Researcher: The target is a DUF1508 domain-containing protein: MAGRFEILRDNNDGYKFRLTAADGTVVAESPTFKHLEGVVAGINAVRENAATGLIVDRSATARKAA

The starting nanobody, numbered sequentially along its chain, is: QVQLQESGGGLVQAGGSLRLSCTTSGLISNILLLSWFRQAPGEEREFVGAILVASGAKDYADSVKGRFTISRDNAKNTFYLQMNSLKTEDTAVYYCAAIIDDIRDTFSLQTYWGQGTQVTVSS

Backbone model:
Amino acid sequence: MAGRFEILRDNNDGYKFRLTAADGTVVAESPTFKHLEGVVAGINAVRENAATGLIVDRSATARKAA
Amino acid sequence: QVQLQESGGGLVQAGGSLRLSCTTSGLISNILLLSWFRQAPGEEREFVGAILVASGAKDYADSVKGRFTISRDNAKNTFYLQMNSLKTEDTAVYYCAAIIDDIRDTFSLQTYWGQGTQVTVSS
Repeated sequence: MAGRFEILRDNNDGYKFRLTAADGTVVAESPTFKHLEGVVAGINAVRENAATGLIVDRSATARKAA
Repeated sequence: QVQLQESGGGLVQAGGSLRLSCTTSGLISNILLLSWFRQAPGEEREFVGAILVASGAKDYADSVKGRFTISRDNAKNTFYLQMNSLKTEDTAVYYCAAIIDDIRDTFSLQTYWGQGTQVTVSS
């Protein structure tokens, strides 16, 4: 079973998506987009960047103020 | 490949109505989103409204909500923009666009555009 992008209405404030792994785990959520165009563009950005995106480790950086 | 053809543009008085049509052809079974955009001279292209093909969910820019309505006629492969209560600021070239999800060919969503149809609203 393939993973999926699920498009959701966000309490009448717009739209968002979730990326769900094949086992049902939600592995990512988007910010809220005002319009469907933005949510679809966001899904495309994930597709274009996921396979080749660099892994940047920021875990050793001191916690930032605020 | 998807081809889109707009029609129905023209000159109309403020307060009037027009209906734009966008006929889709080619590999239309993979269309995810159908949209209307507009562009006035010297301005950026502006979102007008869209429909998710599978669910029929519709979305509109705030500037047109309540005045413009999107509909489809699946038998004719035609996507409409009904524009009521037109204002001079609605004057623009109107474009339809289709976003295609064909993951067999590419991970990227592909966007196809029509040529545009002029709407001019006179005061």

Modeller: All structures and binding outcomes here are computed predictions, not measurements.

Researcher: Is binding to the target diminished in the A57T+I103R+S108R candidate?

Modeller: No, predicted binding is enhanced, and this becomes the running best. In the binder's CDR3, Arg108 replaces serine's hydrogen bond to target Glu48 with a salt bridge. That may outweigh placing binder Arg103 near the like-charged target Arg47. Position 57 in CDR2 only grazes the target before and after. Binder Leu109 also gains packing against target Val40 and Ile43, while binder Leu32 and Leu33 lose theirs against Val40. No single edit can take the credit.

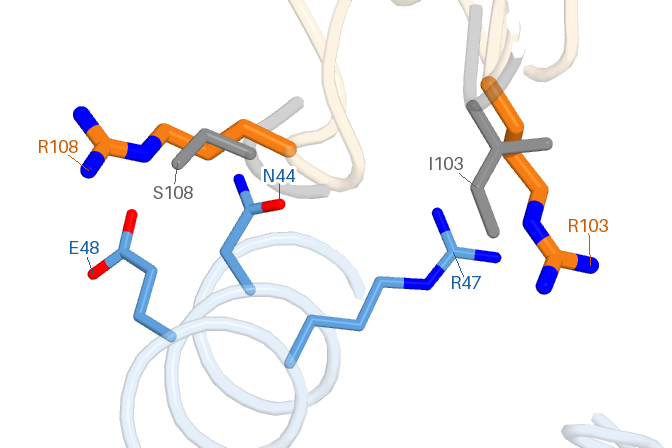
S108R and I103R beside target Asn44, Arg47 and Glu48, with old side chains gray, new ones orange and target residues blue. These views use one predicted model apiece and draw its polar contacts as dashes; the discussion ignores those that don't recur across predictions.

Researcher: If we introduce L33N+D59E+F107H, should we expect the binder to improve?

Modeller: No, expect a steep decline, with no reliable bound arrangement. In the running best, Leu33 in CDR1 rests against target Leu36, and Phe107 in CDR3 meets target Arg47 and Glu48. Asp59 in CDR2 fits against target Tyr15, His35 and Leu36, hydrogen bonding to His35 and the Leu36 backbone. Glutamate may be too long there, but all three sites change together.

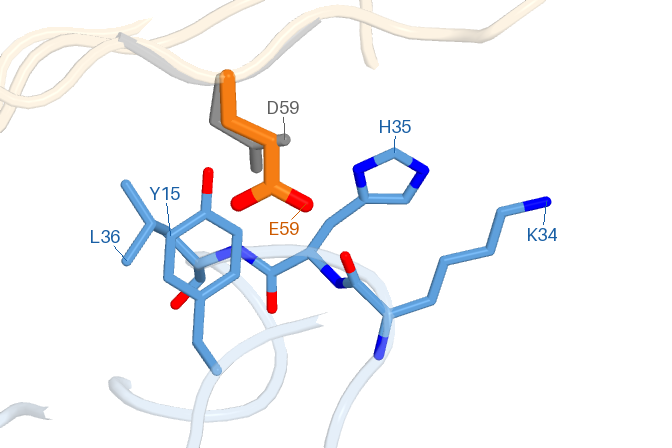
D59E overlaid on the running best's pose, with target Tyr15, Lys34, His35 and Leu36.

Researcher: Does D59M+R108M give the target a stronger partner than the running best?

Modeller: No, a far weaker one is predicted, and it cannot be placed with confidence. Methionine can supply neither binder Asp59's hydrogen bonds nor binder Arg108's salt bridge to target Glu48, so the candidate plausibly loses two polar anchors at once.

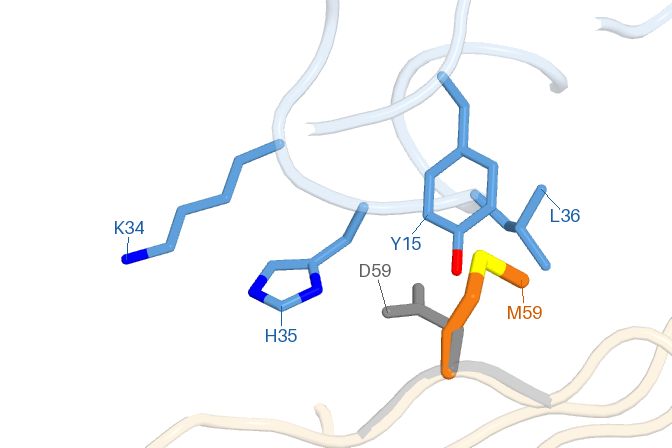
D59M overlaid on the running best's pose, with target Tyr15, Lys34, His35 and Leu36.

Researcher: Is binding diminished with I99S+I100V?

Modeller: No, modelled binding is enhanced, and both CDR3 edits are carried forward. Binder Ser99 touches target Val40 as isoleucine does, and position 100 has no lasting target contact with either side chain. Binder Phe107 loses its packing against target Glu48. These contacts do not explain the gain.

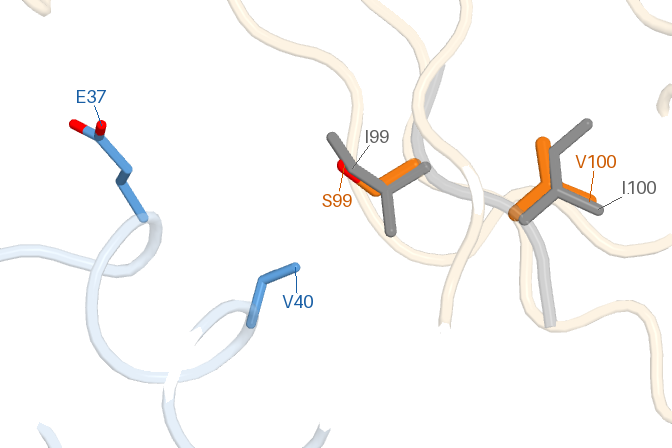
I99S and I100V with target Glu37 and Val40.

Researcher: Should we expect an improvement from L33D+D101A+L109W?

Modeller: No, expect a large decline, with no trustworthy pose. The edits put a charge where binder Leu33 meets target Leu36 and remove binder Asp101's salt bridge to target Arg47. They also enlarge Leu109 in CDR3, which nestles against Val40, Ile43 and Asn44 on the target's helix. Any of these could be responsible.

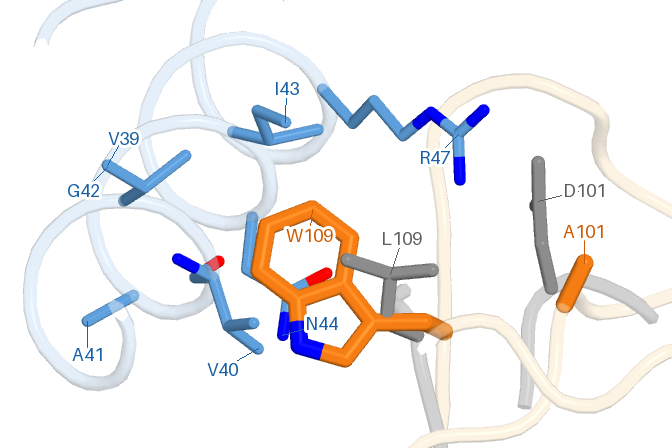
L109W and D101A overlaid on the running best's pose, with target residues including Val40, Ile43, Asn44 and Arg47.

Researcher: Does L109Q alone make a stronger partner?

Modeller: No, a weaker one is predicted. Binder Gln109 keeps neither leucine's packing against target Val40, Ile43 and Asn44 nor its backbone hydrogen bond to Asn44. Binder Gln110 now touches that asparagine, and binder Ser99 leaves target Val40. This patch of helix appears to need a hydrophobic side chain, which polar glutamine does not provide.

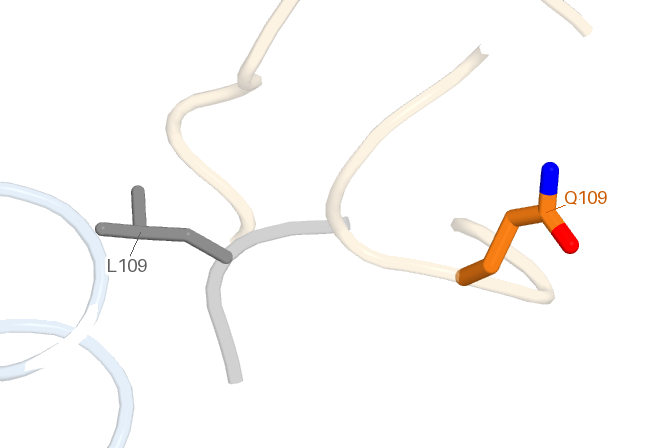
L109Q, with the previous binder overlaid on the candidate's pose.

Researcher: Is binding diminished in the L32I+F107N candidate?

Modeller: No, predicted binding is about the same, and the running best stays. Leu32 in CDR1 only brushes target Ile7, and isoleucine makes no persistent contact. Binder Phe107 by now just skims target Asn44, Arg47 and Glu48, while asparagine skims only Arg47, against which binder Arg103 also settles. Both edited positions seem peripheral.

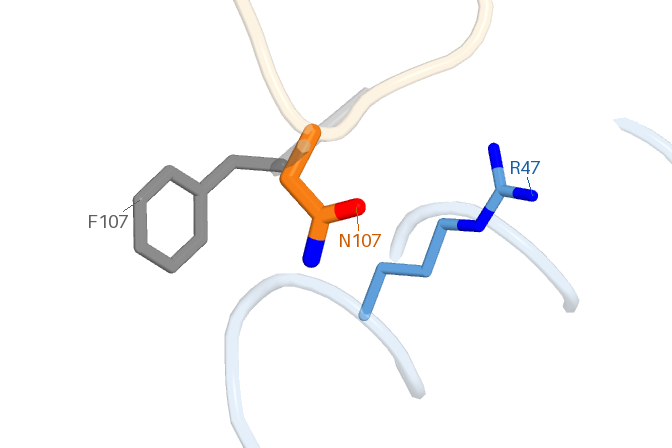
F107N with target Arg47.

Researcher: If we introduce L33Y+D59T+L109F, should the binder improve?

Modeller: No, expect a sharp decline, and no convincing complex emerges. Aromatic rings replace the binder leucines that meet target Leu36 and the patch around target Val40, while threonine removes binder Asp59's carboxylate. Crowding and lost hydrogen bonds are both plausible, but cannot be separated here.

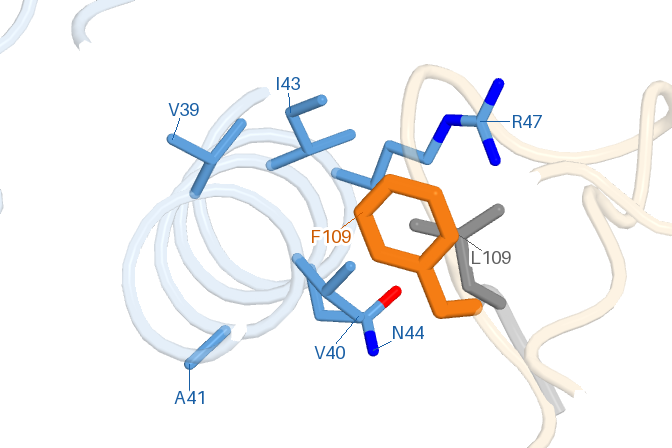
L109F overlaid on the running best's pose, with target residues including Val40, Ile43 and Asn44.

Researcher: Does L109I give the target a stronger partner?

Modeller: Yes, a stronger one is predicted, and it becomes the running best. Binder Ile109 retains the packing against target Val40, Ile43 and Asn44 and the backbone hydrogen bond to Asn44, although binder Ser99 loses its contact with Val40. Isoleucine branches closer to the backbone than leucine and may fit the helix better, but the contacts alone do not show why it wins.

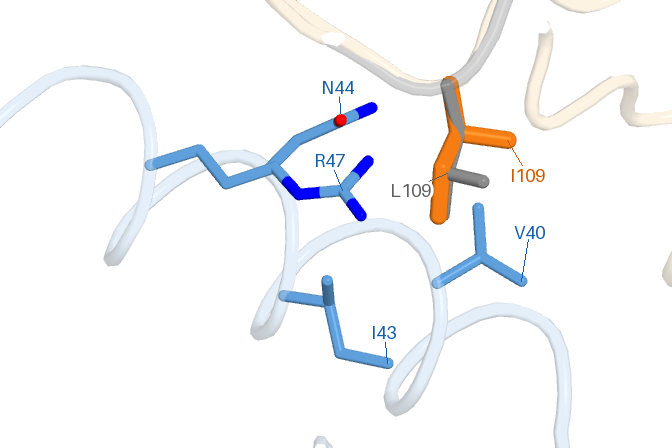
L109I with target Val40, Ile43, Asn44 and Arg47.

Researcher: Is binding diminished by F107N on its own?

Modeller: No, computed binding is essentially unchanged, and the edit is not kept. Binder Asn107 lies against target Arg47, which phenylalanine only grazes. The aromatic ring appears dispensable here.

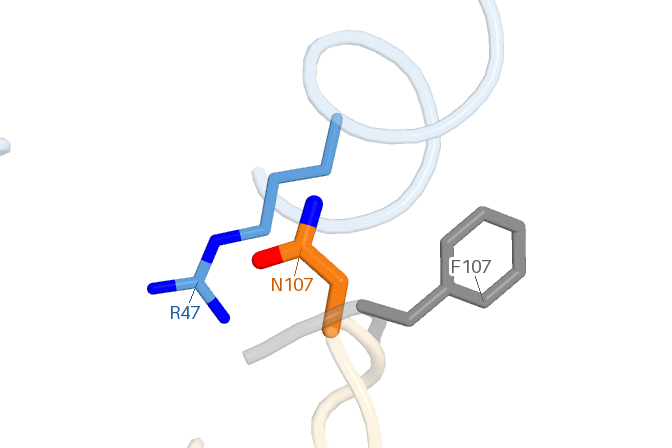
F107N beside target Arg47.

Researcher: Should we expect D59S to improve the binder?

Modeller: No, expect a decline. Binder Ser59 still touches target Tyr15 and Leu36 and hydrogen bonds to the Leu36 backbone, but loses both the packing and the hydrogen bond with target His35. Serine's shorter reach, its lack of charge, or both could account for the cost.

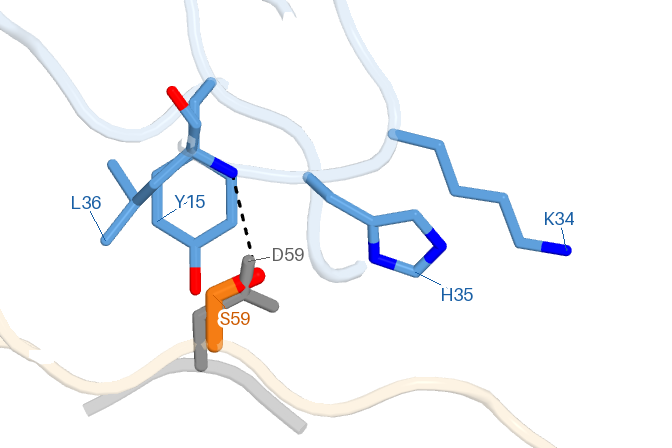
D59S with target Tyr15, Lys34, His35 and Leu36.

Researcher: Is T57S+D59G+F107L a stronger partner than the running best?

Modeller: No, it is predicted to be weaker. Binder Gly59 loses aspartate's hydrogen bonds and scarcely reaches target Tyr15 and Leu36. Several contacts do appear: binder Ser57 and the Lys58 backbone hydrogen bond to target Arg9, the binder's Leu107 backbone bonds to target Arg47, and binder Ala50 and Ser99 meet target Leu36 and Val40, respectively. A likely reading is that these scattered gains cannot replace Asp59.

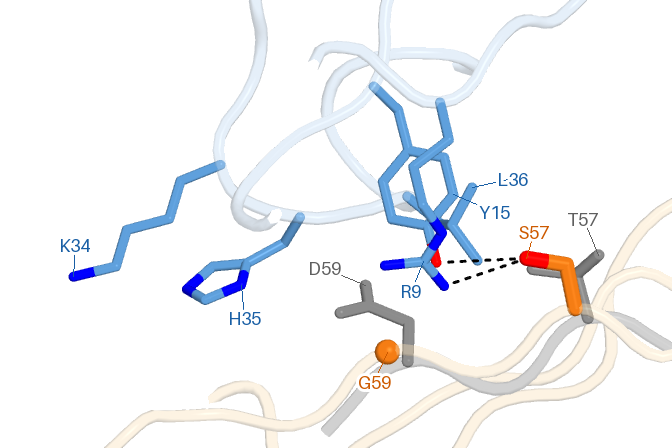
D59G and T57S with target Arg9, Tyr15, Lys34, His35 and Leu36.

Researcher: Is binding diminished in the D59N candidate?

Modeller: Yes, predicted binding is diminished. Binder Asn59 preserves aspartate's packing and hydrogen bonds, and binder Thr57 even gains packing against target Tyr15, so lost contacts are not the explanation. Asparagine is similar in shape but neutral, which suggests that negative charge matters beside target Lys34 and His35. That also fits the serine and glycine results.

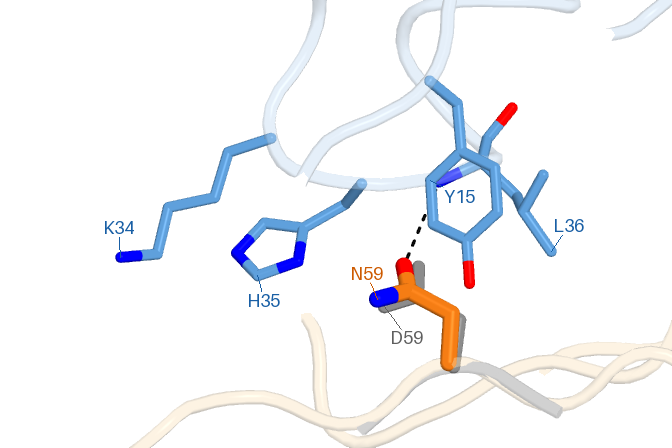
D59N with target Tyr15, Lys34, His35 and Leu36.

Researcher: If we introduce K58T, should we expect an improvement?

Modeller: No, expect no meaningful change, so lysine stays. This CDR2 position makes a backbone hydrogen bond to target Tyr15 with either residue, which probably explains why the swap matters so little.

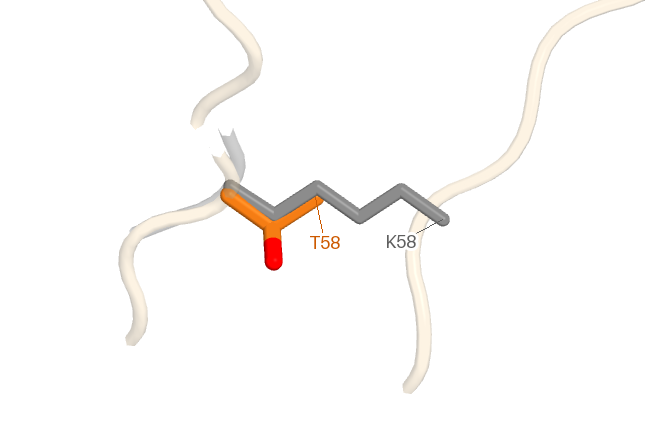
K58T in the binder.

Researcher: Does L33N+R108S give the target a stronger partner?

Modeller: No, the prediction is a far weaker one. Binder Asn33 gives up leucine's packing against target Leu36 and only brushes target Val40. Binder Arg108, which in the running best now leans on target Asn44, becomes a serine that hydrogen bonds to target Glu48. Binder Tyr60 adds a backbone hydrogen bond to target His35. The new polar contacts may be poor compensation for lost hydrophobic packing, though neither edit is isolated.

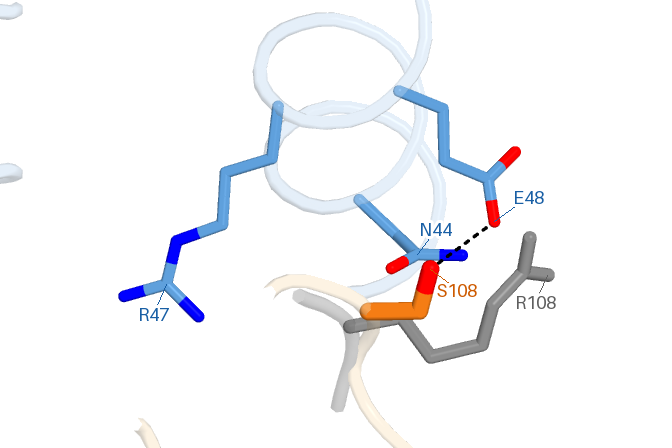
R108S with target Asn44, Arg47 and Glu48.

Researcher: Is binding diminished with L52K+R108H+I109V?

Modeller: Yes, modelled binding is greatly diminished. Leu52 in CDR2 spans target Ile7 and Leu36, whereas lysine keeps only Leu36 and brings a charge to a nonpolar patch. Binder Val109 keeps target Val40 and the backbone bond to target Asn44, but no longer packs against Ile43 or Asn44. Binder His108 touches Asn44 as arginine does. Thinner packing at positions 52 and 109 is a plausible joint cause.

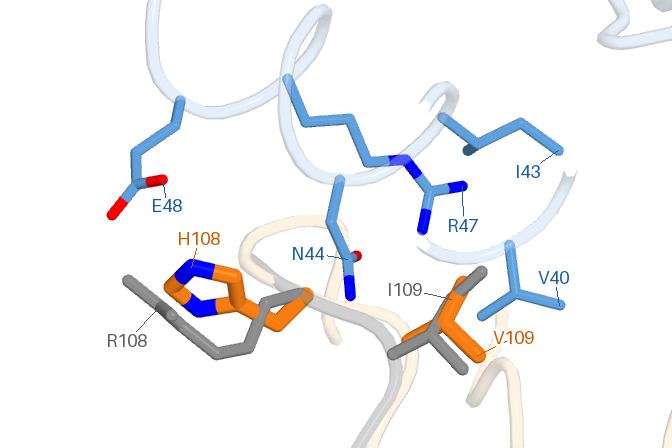
I109V and R108H with target Val40, Ile43, Asn44, Arg47 and Glu48.

Researcher: Should we expect K58T+R103A to improve the binder?

Modeller: No, expect no real change, and neither edit is kept. Binder Thr58 preserves the backbone hydrogen bond to target Tyr15, and binder position 103 has no sustained target contact as either arginine or alanine. Neither positive charge seems necessary.

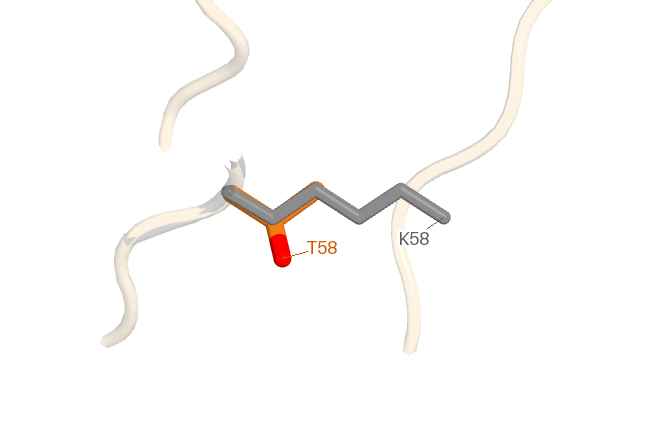
The binder's K58T edit.

Researcher: Which design is best overall?

Modeller: The one carrying A57T+I99S+I100V+I103R+S108R+L109I. It is predicted to bind far better than the starting nanobody, with moderate confidence in the modelled interface. Its sequence is: QVQLQESGGGLVQAGGSLRLSCTTSGLISNILLLSWFRQAPGEEREFVGAILVASGTKDYADSVKGRFTISRDNAKNTFYLQMNSLKTEDTAVYYCAASVDDRRDTFRIQTYWGQGTQVTVSS

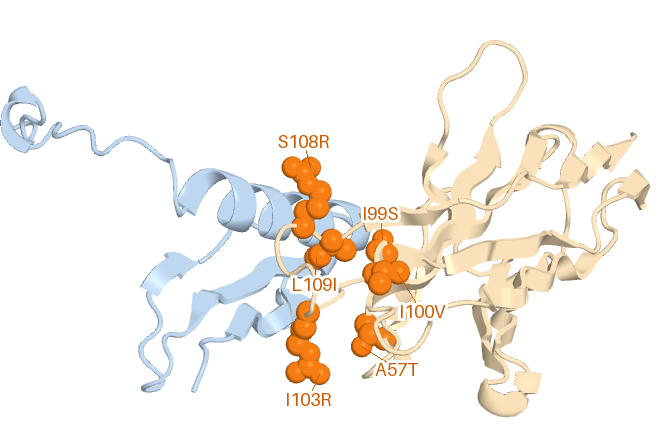
The whole final complex, with the target pale blue, the binder pale orange and side chains that differ from the start as orange spheres.

Researcher: What does this target want from a binder?

Modeller: The predictions most clearly favor two features, each supported by single edits. One is aspartate at binder position 59, offering a negative charge and hydrogen bonds to target His35 and the Leu36 backbone. The other is an aliphatic side chain at binder position 109, with isoleucine ahead of leucine, against target Val40, Ile43 and Asn44.

Combined edits suggest, less firmly, keeping binder Leu33 and Leu52 around target Leu36, binder Asp101 paired with target Arg47, and binder Arg108 by target Asn44. The framework adds contacts that no edit tests: its Phe37 and Phe47 meet target Glu37 and His35, and its Asp62 and Lys65 form salt bridges with target Lys34 and Asp13, respectively.

Binder positions 32, 58, 103 and 107 appear to tolerate some change. The predictions argue against neutralizing Asp59 or making position 109 polar and, more tentatively, against aromatic residues or valine at 109 and polar or charged replacements for Leu33 and Leu52.